Client: The target is Protein sidekick-1-like, from Boreoeutheria: MGALLQRRSEVHVAYMGNFKDTDQRKMVSQGQAAVLNLLPLASCPRPQVTWFREGHKIIPSNRIAITLENQLVILAATAGDAGAYYVQAVNERNGENRTSPPLHLSVAREFLGSPRGPESRTGPI

The starting nanobody, numbered sequentially like the target: DVQLQESGGGLVQAGGSLRLSCAASGSISSFLLMGWWRQAPGKEREFVARIESGGSPVLADSVKGRFTISIDSAENTLALQMNRLKPEDTAVYYCFAIGRRQYWGQGTQVTVSS

Here is the predicted structure of the unmutated complex.
Amino acid sequence: MGALLQRRSEVHVAYMGNFKDTDQRKMVSQGQAAVLNLLPLASCPRPQVTWFREGHKIIPSNRIAITLENQLVILAATAGDAGAYYVQAVNERNGENRTSPPLHLSVAREFLGSPRGPESRTGPI
Amino acid sequence: DVQLQESGGGLVQAGGSLRLSCAASGSISSFLLMGWWRQAPGKEREFVARIESGGSPVLADSVKGRFTISIDSAENTLALQMNRLKPEDTAVYYCFAIGRRQYWGQGTQVTVSS
């Protein structure tokens, strides 16, 4: 006991909890958006979050957005977007880090009659 | 549920400008992000621009410096300002939004004559 006994001055001890070991799976149709949420993680201060796919850092692009809430958004998903996604969270104050369990994204073929814009995906036979 | 309605398309000469609007039936500020895709005849859909609520816009390389995307909270609309239009910009332009799910508008035709 002892480091945090001040009544009039607040001292915030840096800490980082753990990700739950959770098997996550998500499926989206080709051409649709996939929204991948950050698993809950206790951290003081808020962690710096980096997204990875199959060991490679994800850089935002035209199709890839990382929101202010640290969600990964993949626009117009393709089969090449399938795979294992995870984050590394870093507590910048004390250097602790955690790696999330993977989320496995699957991308299903778009079916005929999808309710959207032009009929561009009635592929060749 | 959410309806998206595009307007502002039309015929314009090369070098001209158009402003597209996308009206939403719900509050535009509640979406995770919004944007525009386009599809030319016989081609696959192409990303044009997106904007995240509270974030910076992202534009495709082919339209950077010519197009601007913005949210008008007062009008509850998403806008695409298209300047220095080229014949290659001819397409149907679709508004999209990401909220509880992905929403699409019906599209508006933009034709740029040479």
């Amino acid at each position: 006991m002892g480091a945090l006994l001040q009544r009039r001055s607040e001292v915030h001890v840096a800490y980082m909890g753990n990700f739950k070991d959770t098997d996550q799976r998500k499926m989206v149709s080709q051409g649709q958006a996939a929204v991948l949420n950050l698993l809950p993680l206790a951290s003081c201060p808020r962690p710096q979050v980096t997204w990875f796919r199959e060991g490679h850092k994800i850089i935002p692009s035209n199709r890839i957005a990382i929101t202010l809430e640290n969600q990964l958004v993949i626009l117009a998903a393709t089969a090449g977007d399938a795979g294992a996604y995870y984050v590394q969270a870093v507590n910048e104050r004390n250097g602790e880090n955690r790696t999330s369990p993977p989320l496995h994204l699957s991308v299903a073929r778009e079916f005929l009659g999808s309710p959207r814009g032009p009929e561009s995906r009635t592929g060749p036979i | 549920d959410v309806q998206l309605q595009e307007s502002g398309g039309g015929l314009v000469q090369a070098g001209g400008s158009l402003r597209l609007s996308c009206a939403a039936s719900g509050s535009i500020s509640s979406f995770l992000l919004m944007g525009w895709w386009r599809q030319a005849p016989g081609k696959e859909r192409e990303f044009v621009a997106r904007i995240e609520s509270g974030g910076s816009p992202v534009l495709a390389d082919s339209v950077k410096g010519r197009f601007t995307i913005s949210i008008d909270s007062a009008e509850n609309t998403l806008a695409l300002q298209m300047n220095r239009l080229k014949p290659e910009d001819t397409a149907v332009y679709y508004c999209f939004a990401i909220g509880r799910r992905q929403y699409w508008g019906q599209g508006t035709q933009v034709t740029v004559s040479s």

Consultant: Every structure and effect I describe comes from computed predictions, not measurements.

Client: Does Leu32Phe + Val58Ala + Gly99Asp + Arg100Tyr improve binding?

Consultant: No, predicted binding is far worse, with no reliable pose. In the parent, CDR1's Leu32 rests against target Val35, Thr67 and Gln71. Phenylalanine may crowd that spot, but four simultaneous edits obscure the cause.

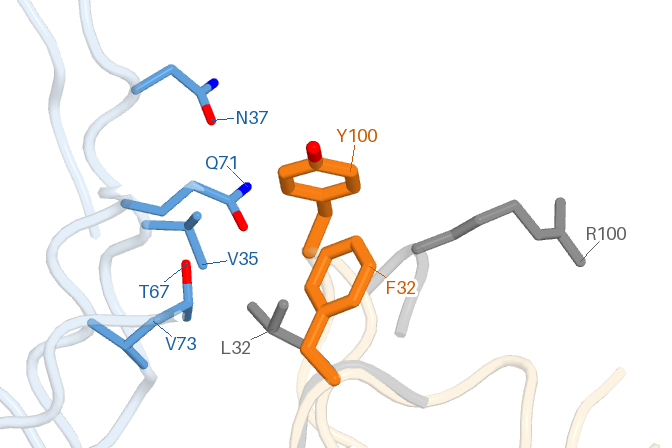
Leu32Phe and Arg100Tyr, overlaid on the parent's pose near target Val35, Thr67 and Gln71, with old side chains gray, new ones orange and target residues blue. Each close-up shows one of several predicted models, with close polar atoms joined by dashes; the text goes by what most predictions agree on, which may be fewer bonds.

Client: Is Leu59Arg + Phe96Ala beneficial, detrimental or neutral?

Consultant: Highly detrimental, the predictions say, and the pose becomes uncertain. CDR2's Leu59 only grazes target Asn62, while CDR3's Phe96 lies against target Leu75. Losing that hydrophobic ring is a plausible, unisolated cause.

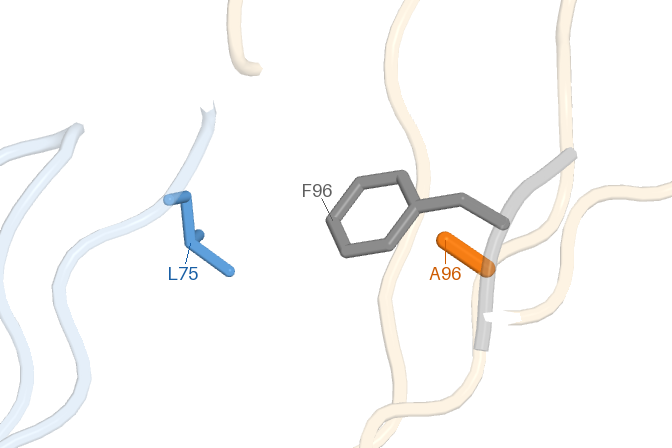
Phe96Ala beside target Leu75.

Client: What would you expect Leu32Pro + Arg50Ile + Val58Thr + Gln102Ala to do to binding?

Consultant: Probably weaken it greatly; no dependable pose emerges. CDR2's Arg50 hydrogen-bonds to the backbone of target Ser61, Asn62 and Ile64, and CDR3's Gln102 to that of target Ala33. Isoleucine and alanine side chains cannot do this, though the other edits may also matter.

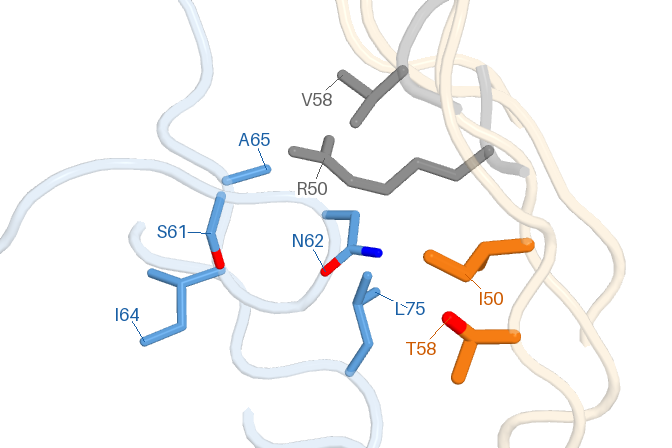
Arg50Ile and Val58Thr near target Ser61, Asn62 and Ile64.

Client: Rate Gln102Tyr as positive, negative or null for affinity.

Consultant: Null, most likely, so the parent stays. Gln102 touches target Gln32 and Ala33. In a different pose, tyrosine meets target Ala33, Val73 and Leu75, and its backbone hydrogen-bonds to target Gln71, apparently an even trade.

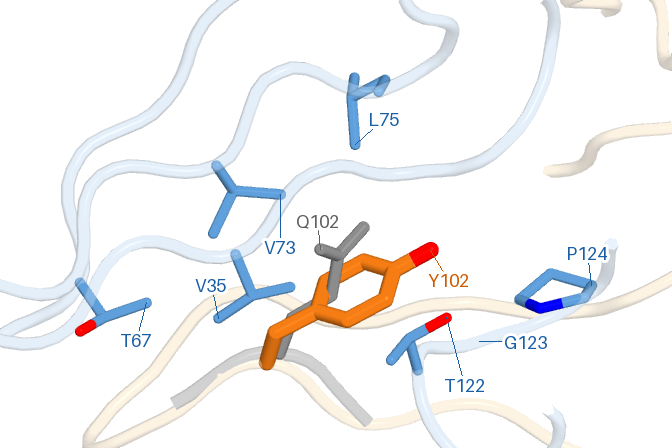
Gln102Tyr near target Val73 and Leu75, with the parent overlaid on the new pose.

Client: Should I prioritize Ile28Val + Glu52Asp + Gly54Ser + Val58Ala?

Consultant: No, predicted binding falls sharply and the nanobody has no clear placement. Ile28 makes no lasting contact, and the three CDR2 residues merely brush target Asn62 and Ile66 through Leu68. Such light contacts don't explain the loss.

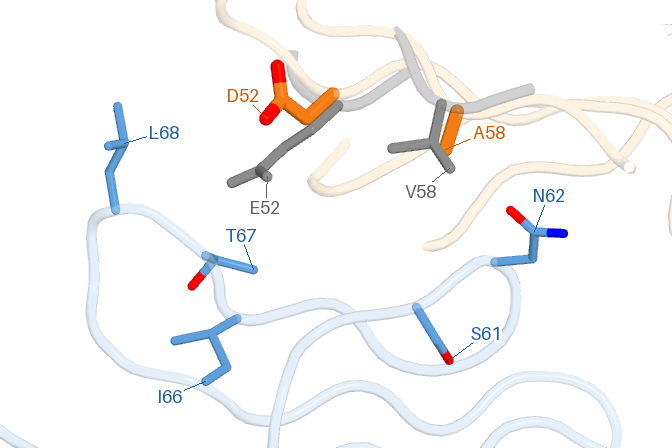
Glu52Asp and Val58Ala near target Asn62, Ile66 and Thr67.

Client: Does Val58Ala + Arg101Asn improve binding?

Consultant: No, it is predicted to be much worse, without a trustworthy pose. Val58 skims target Asn62 and Arg101 has no steady partner, so the contacts offer little explanation.

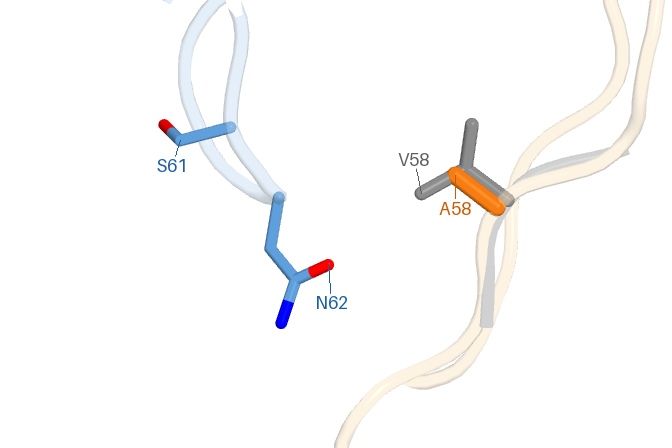
Val58Ala near target Ser61 and Asn62.

Client: Choose a label for Ile28Val + Ser56Gly + Pro57Thr + Val58Ala: beneficial, detrimental or neutral.

Consultant: Detrimental, by prediction. The pose shifts, Val58's faint touch on target Asn62 disappears, and the other three positions still lack steady contacts. Adding glycine and removing proline might loosen CDR2.

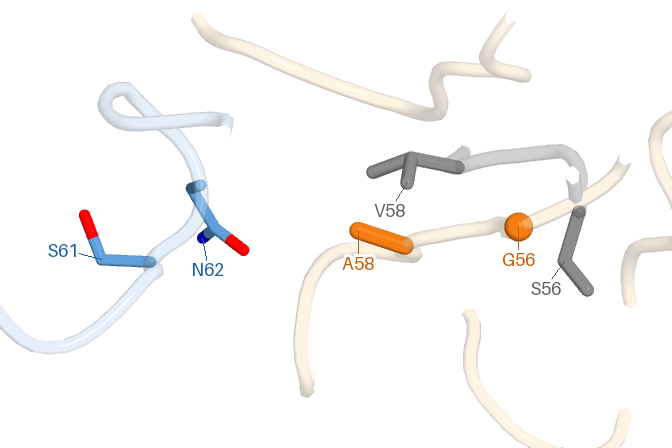
Val58Ala and Ser56Gly, with target Ser61 and Asn62.

Client: What should Leu32Tyr do to binding strength?

Consultant: Probably weaken it severely. Leucine's fit against target Val35, Thr67 and Gln71 gives way to an uncertain pose. This lone edit suggests the site accommodates a large ring poorly.

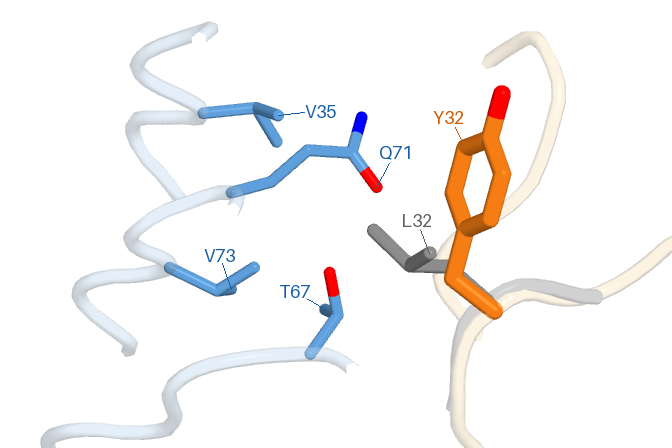
Leu32Tyr overlaid on the parent's pose, beside target Val35, Thr67 and Gln71.

Client: Is Leu32Ser positive, negative or null for affinity?

Consultant: Negative, most likely, though less so than tyrosine. The pose is again unreliable. Small, polar serine presumably cannot replace leucine's nonpolar contact around target Val35.

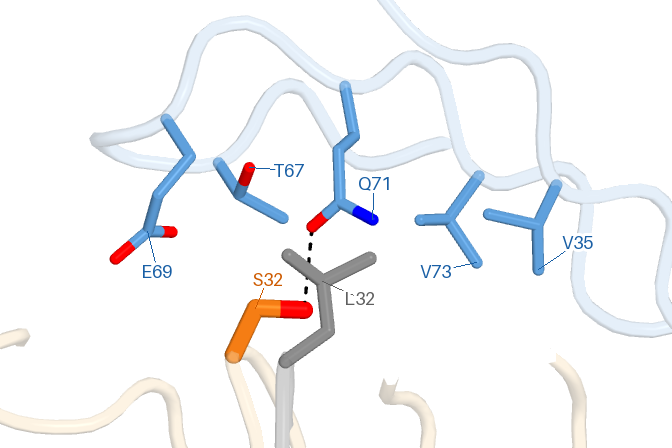
Leu32Ser near target Val35, Thr67 and Gln71.

Client: Should I prioritize making Leu33Ile + Arg50Ile + Gly54Met + Leu59Ala?

Consultant: No, expected binding drops steeply, with no settled pose. The edits remove Arg50's hydrogen bonding and reshape CDR1's Leu33, which sits against target Val73 and Leu75. Either could hurt, but neither is isolated.

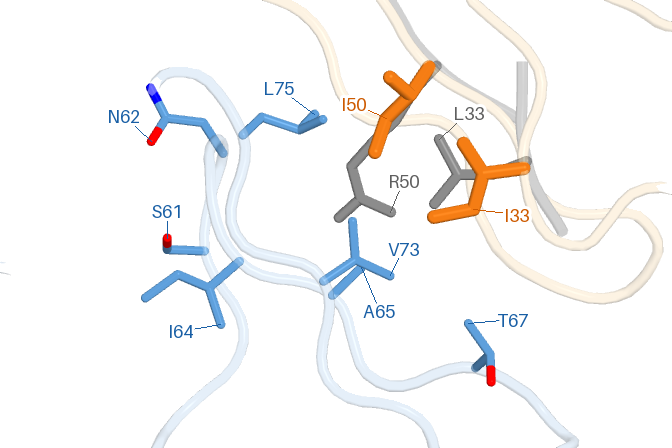
Arg50Ile and Leu33Ile near target Ser61, Asn62, Ile64, Val73 and Leu75.

Client: Does Ile98Val + Arg100Glu improve binding?

Consultant: Yes, predicted binding improves, and this becomes the parent. In CDR3, Ile98 touches target Leu75, whereas the shorter valine meets target Ala33. Glu100, like the arginine, has no steady contact, but Gln102 gains a hydrogen bond to target Ala76's backbone. The loop may sit better, through either edit or both.

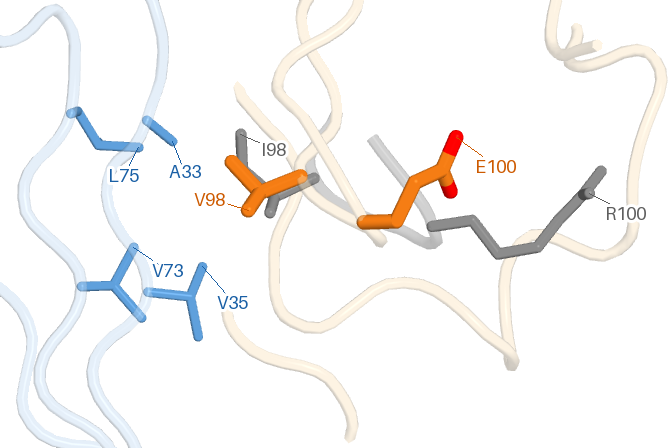
Ile98Val and Arg100Glu, with target Ala33, Val35 and Leu75.

Client: Label Leu32Val: beneficial, detrimental or neutral?

Consultant: Beneficial in the predictions, so it is carried forward. Leucine presses on target Val35 and Gln71; valine only brushes target Thr67, Gln71 and Val73. The binder's Glu52 now meets target Thr67 and hydrogen-bonds to target Leu68's backbone, while its Trp37 loses target Arg63 and its Gln102 loses target Gln32 and Ala76. A smaller side chain that remains nonpolar may let the surfaces settle together better.

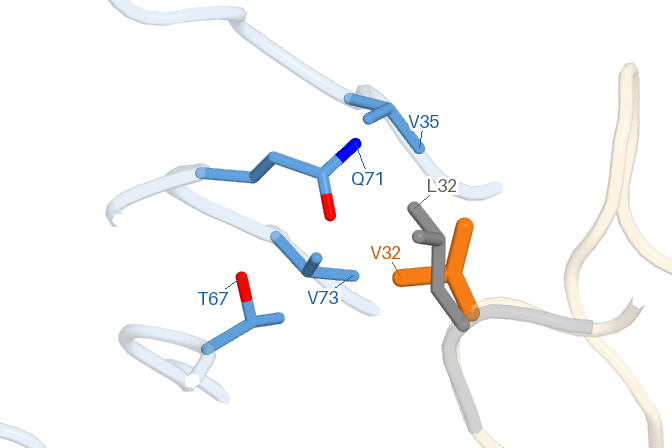
Leu32Val among target Val35, Thr67, Gln71 and Val73.

Client: What do you expect Ile28Val + Ser53Arg + Gly99Leu + Gln102Asp to do to binding?

Consultant: Probably strengthen it, and all four join the parent. As the pose shifts, Asp102 keeps glutamine's hold on target Ala33 and adds target Gln32. Arg53 grazes target Glu69 as well as Leu68, perhaps helped by opposite charges. Leu99 still just skims target Val35, and Val28 has no steady partner. The binder's Glu52 and Val98 lose their recent contacts, and no single edit can be credited.

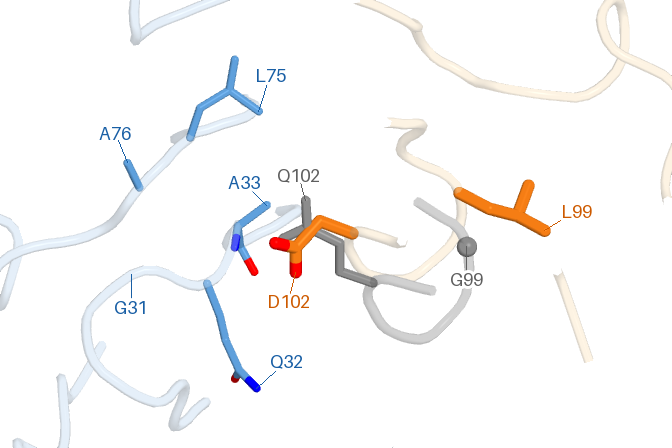
Gln102Asp and Gly99Leu, with target Gly31, Gln32 and Ala33.

Client: Rate Leu33His + Asp102Phe for affinity: positive, negative or null?

Consultant: Strongly negative, most likely, with no credible pose. Histidine brings polarity where the binder's Leu33 meets hydrophobic target Val73, and phenylalanine's ring cannot mimic Asp102's hydrogen bond to target Ala33. Tyrosine was tolerated at 102 in an earlier parent, so bulk alone may not explain it.

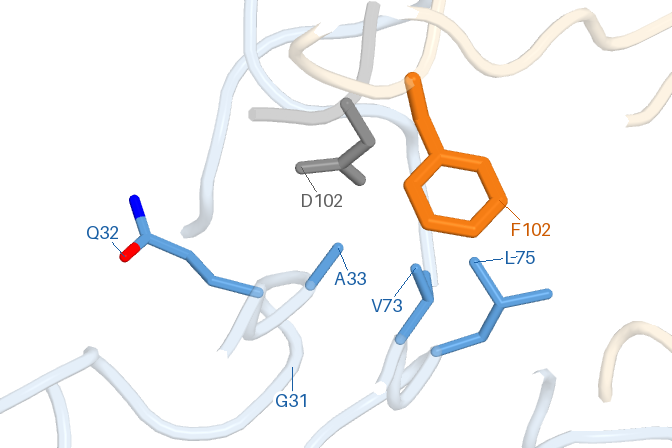
Asp102Phe near target Gln32 and Ala33.

Client: Is Val32Tyr + Pro57Thr + Glu100Tyr + Asp102Gln worth prioritizing?

Consultant: No, predicted binding falls a long way. Binder Val32 touches target Gln71; in a shifted pose, tyrosine adds a hydrogen bond there and reaches target Thr67 and Glu69. Gln102 keeps target Ala33 but loses Gln32, and contacts at 57 and 100 hardly change. The extra contacts don't explain the drop, though it matches tyrosine's earlier showing at 32.

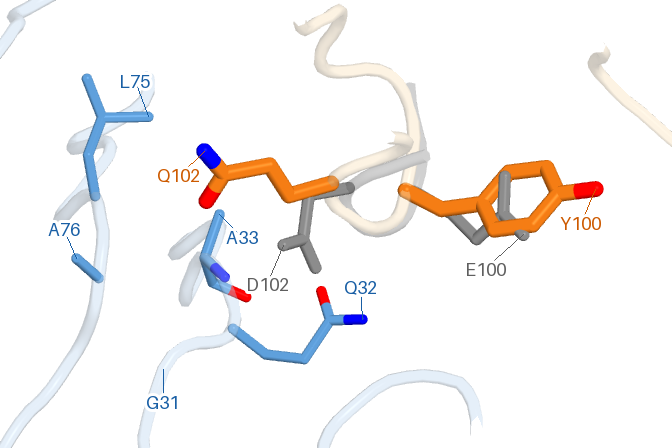
Asp102Gln and Glu100Tyr, with target Gln32 and Ala33.

Client: Does Val32Tyr + Val58Ala + Glu100Tyr + Arg101Asn improve binding?

Consultant: No, modelled binding is far worse and the pose is unresolved. Of the replaced residues, only Val32 makes firm contact, with target Gln71. Tyrosine there is a suspect, but Val58Ala + Arg101Asn also fared badly without it.

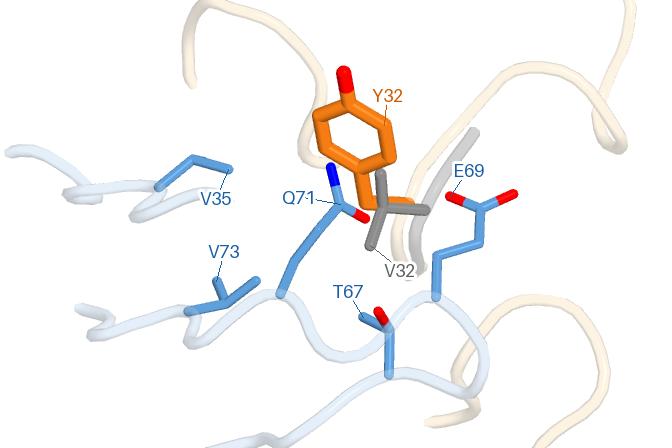
Val32Tyr near target Val35, Thr67 and Gln71.

Client: Which label fits Arg50Gln + Arg101His + Asp102Asn + Tyr103Phe: beneficial, detrimental or neutral?

Consultant: Predicted to be very detrimental, with no convincing pose. Arg101 and Tyr103 lack steady contacts, while Arg50 and Asp102 both hydrogen-bond to target backbone. Shorter, uncharged glutamine probably cannot reproduce arginine's three-residue grip, though that edit isn't isolated.

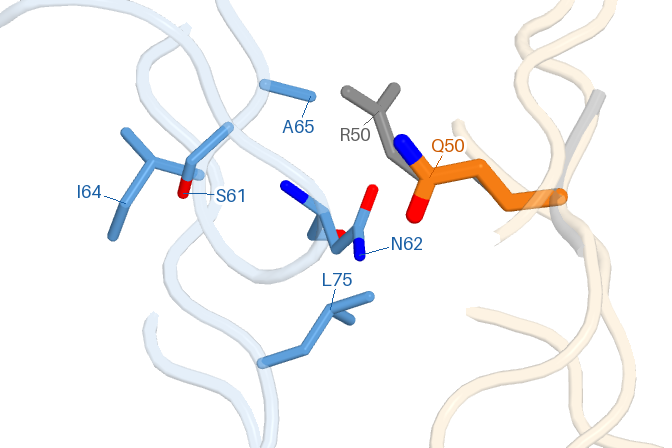
Arg50Gln overlaid on the parent's pose, near target Ser61, Asn62 and Ile64.

Client: Which design comes out best?

Consultant: The one carrying Ile28Val + Leu32Val + Ser53Arg + Ile98Val + Gly99Leu + Arg100Glu + Gln102Asp. It has a confident interface and far better predicted binding than the start: DVQLQESGGGLVQAGGSLRLSCAASGSVSSFVLMGWWRQAPGKEREFVARIERGGSPVLADSVKGRFTISIDSAENTLALQMNRLKPEDTAVYYCFAVLERDYWGQGTQVTVSS

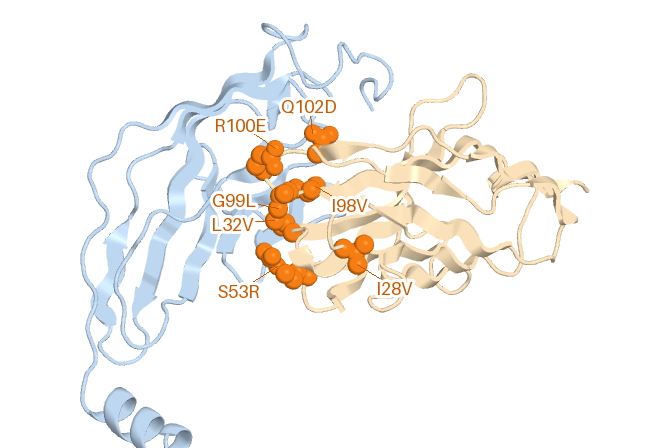
The whole final complex, with the target pale blue, the binder pale orange and side chains that differ from the start as orange spheres.

Client: What does this target want from a binder?

Consultant: The predictions favor hydrogen bonds to its backbone around a hydrophobic patch. Keep binder Arg50 for target Ser61, Asn62 and Ile64, and a hydrogen-bonding side chain such as Asp102 for target Ala33. Keep nonpolar binder Leu33 and Phe96 against target Val73 and Leu75, respectively. Framework aromatics, never varied, complete the interface: Trp37 on target Ala76, Phe47 on target Asn62 and Trp104 on target Thr122.

The clearest predicted preference is at binder position 32, beside target Gln71: compact, nonpolar valine beats leucine, while tyrosine and serine do worse. Be wary too of replacing the binder's Arg50, Leu33, Phe96 or Val58, since every such variant loses ground, though always alongside other edits.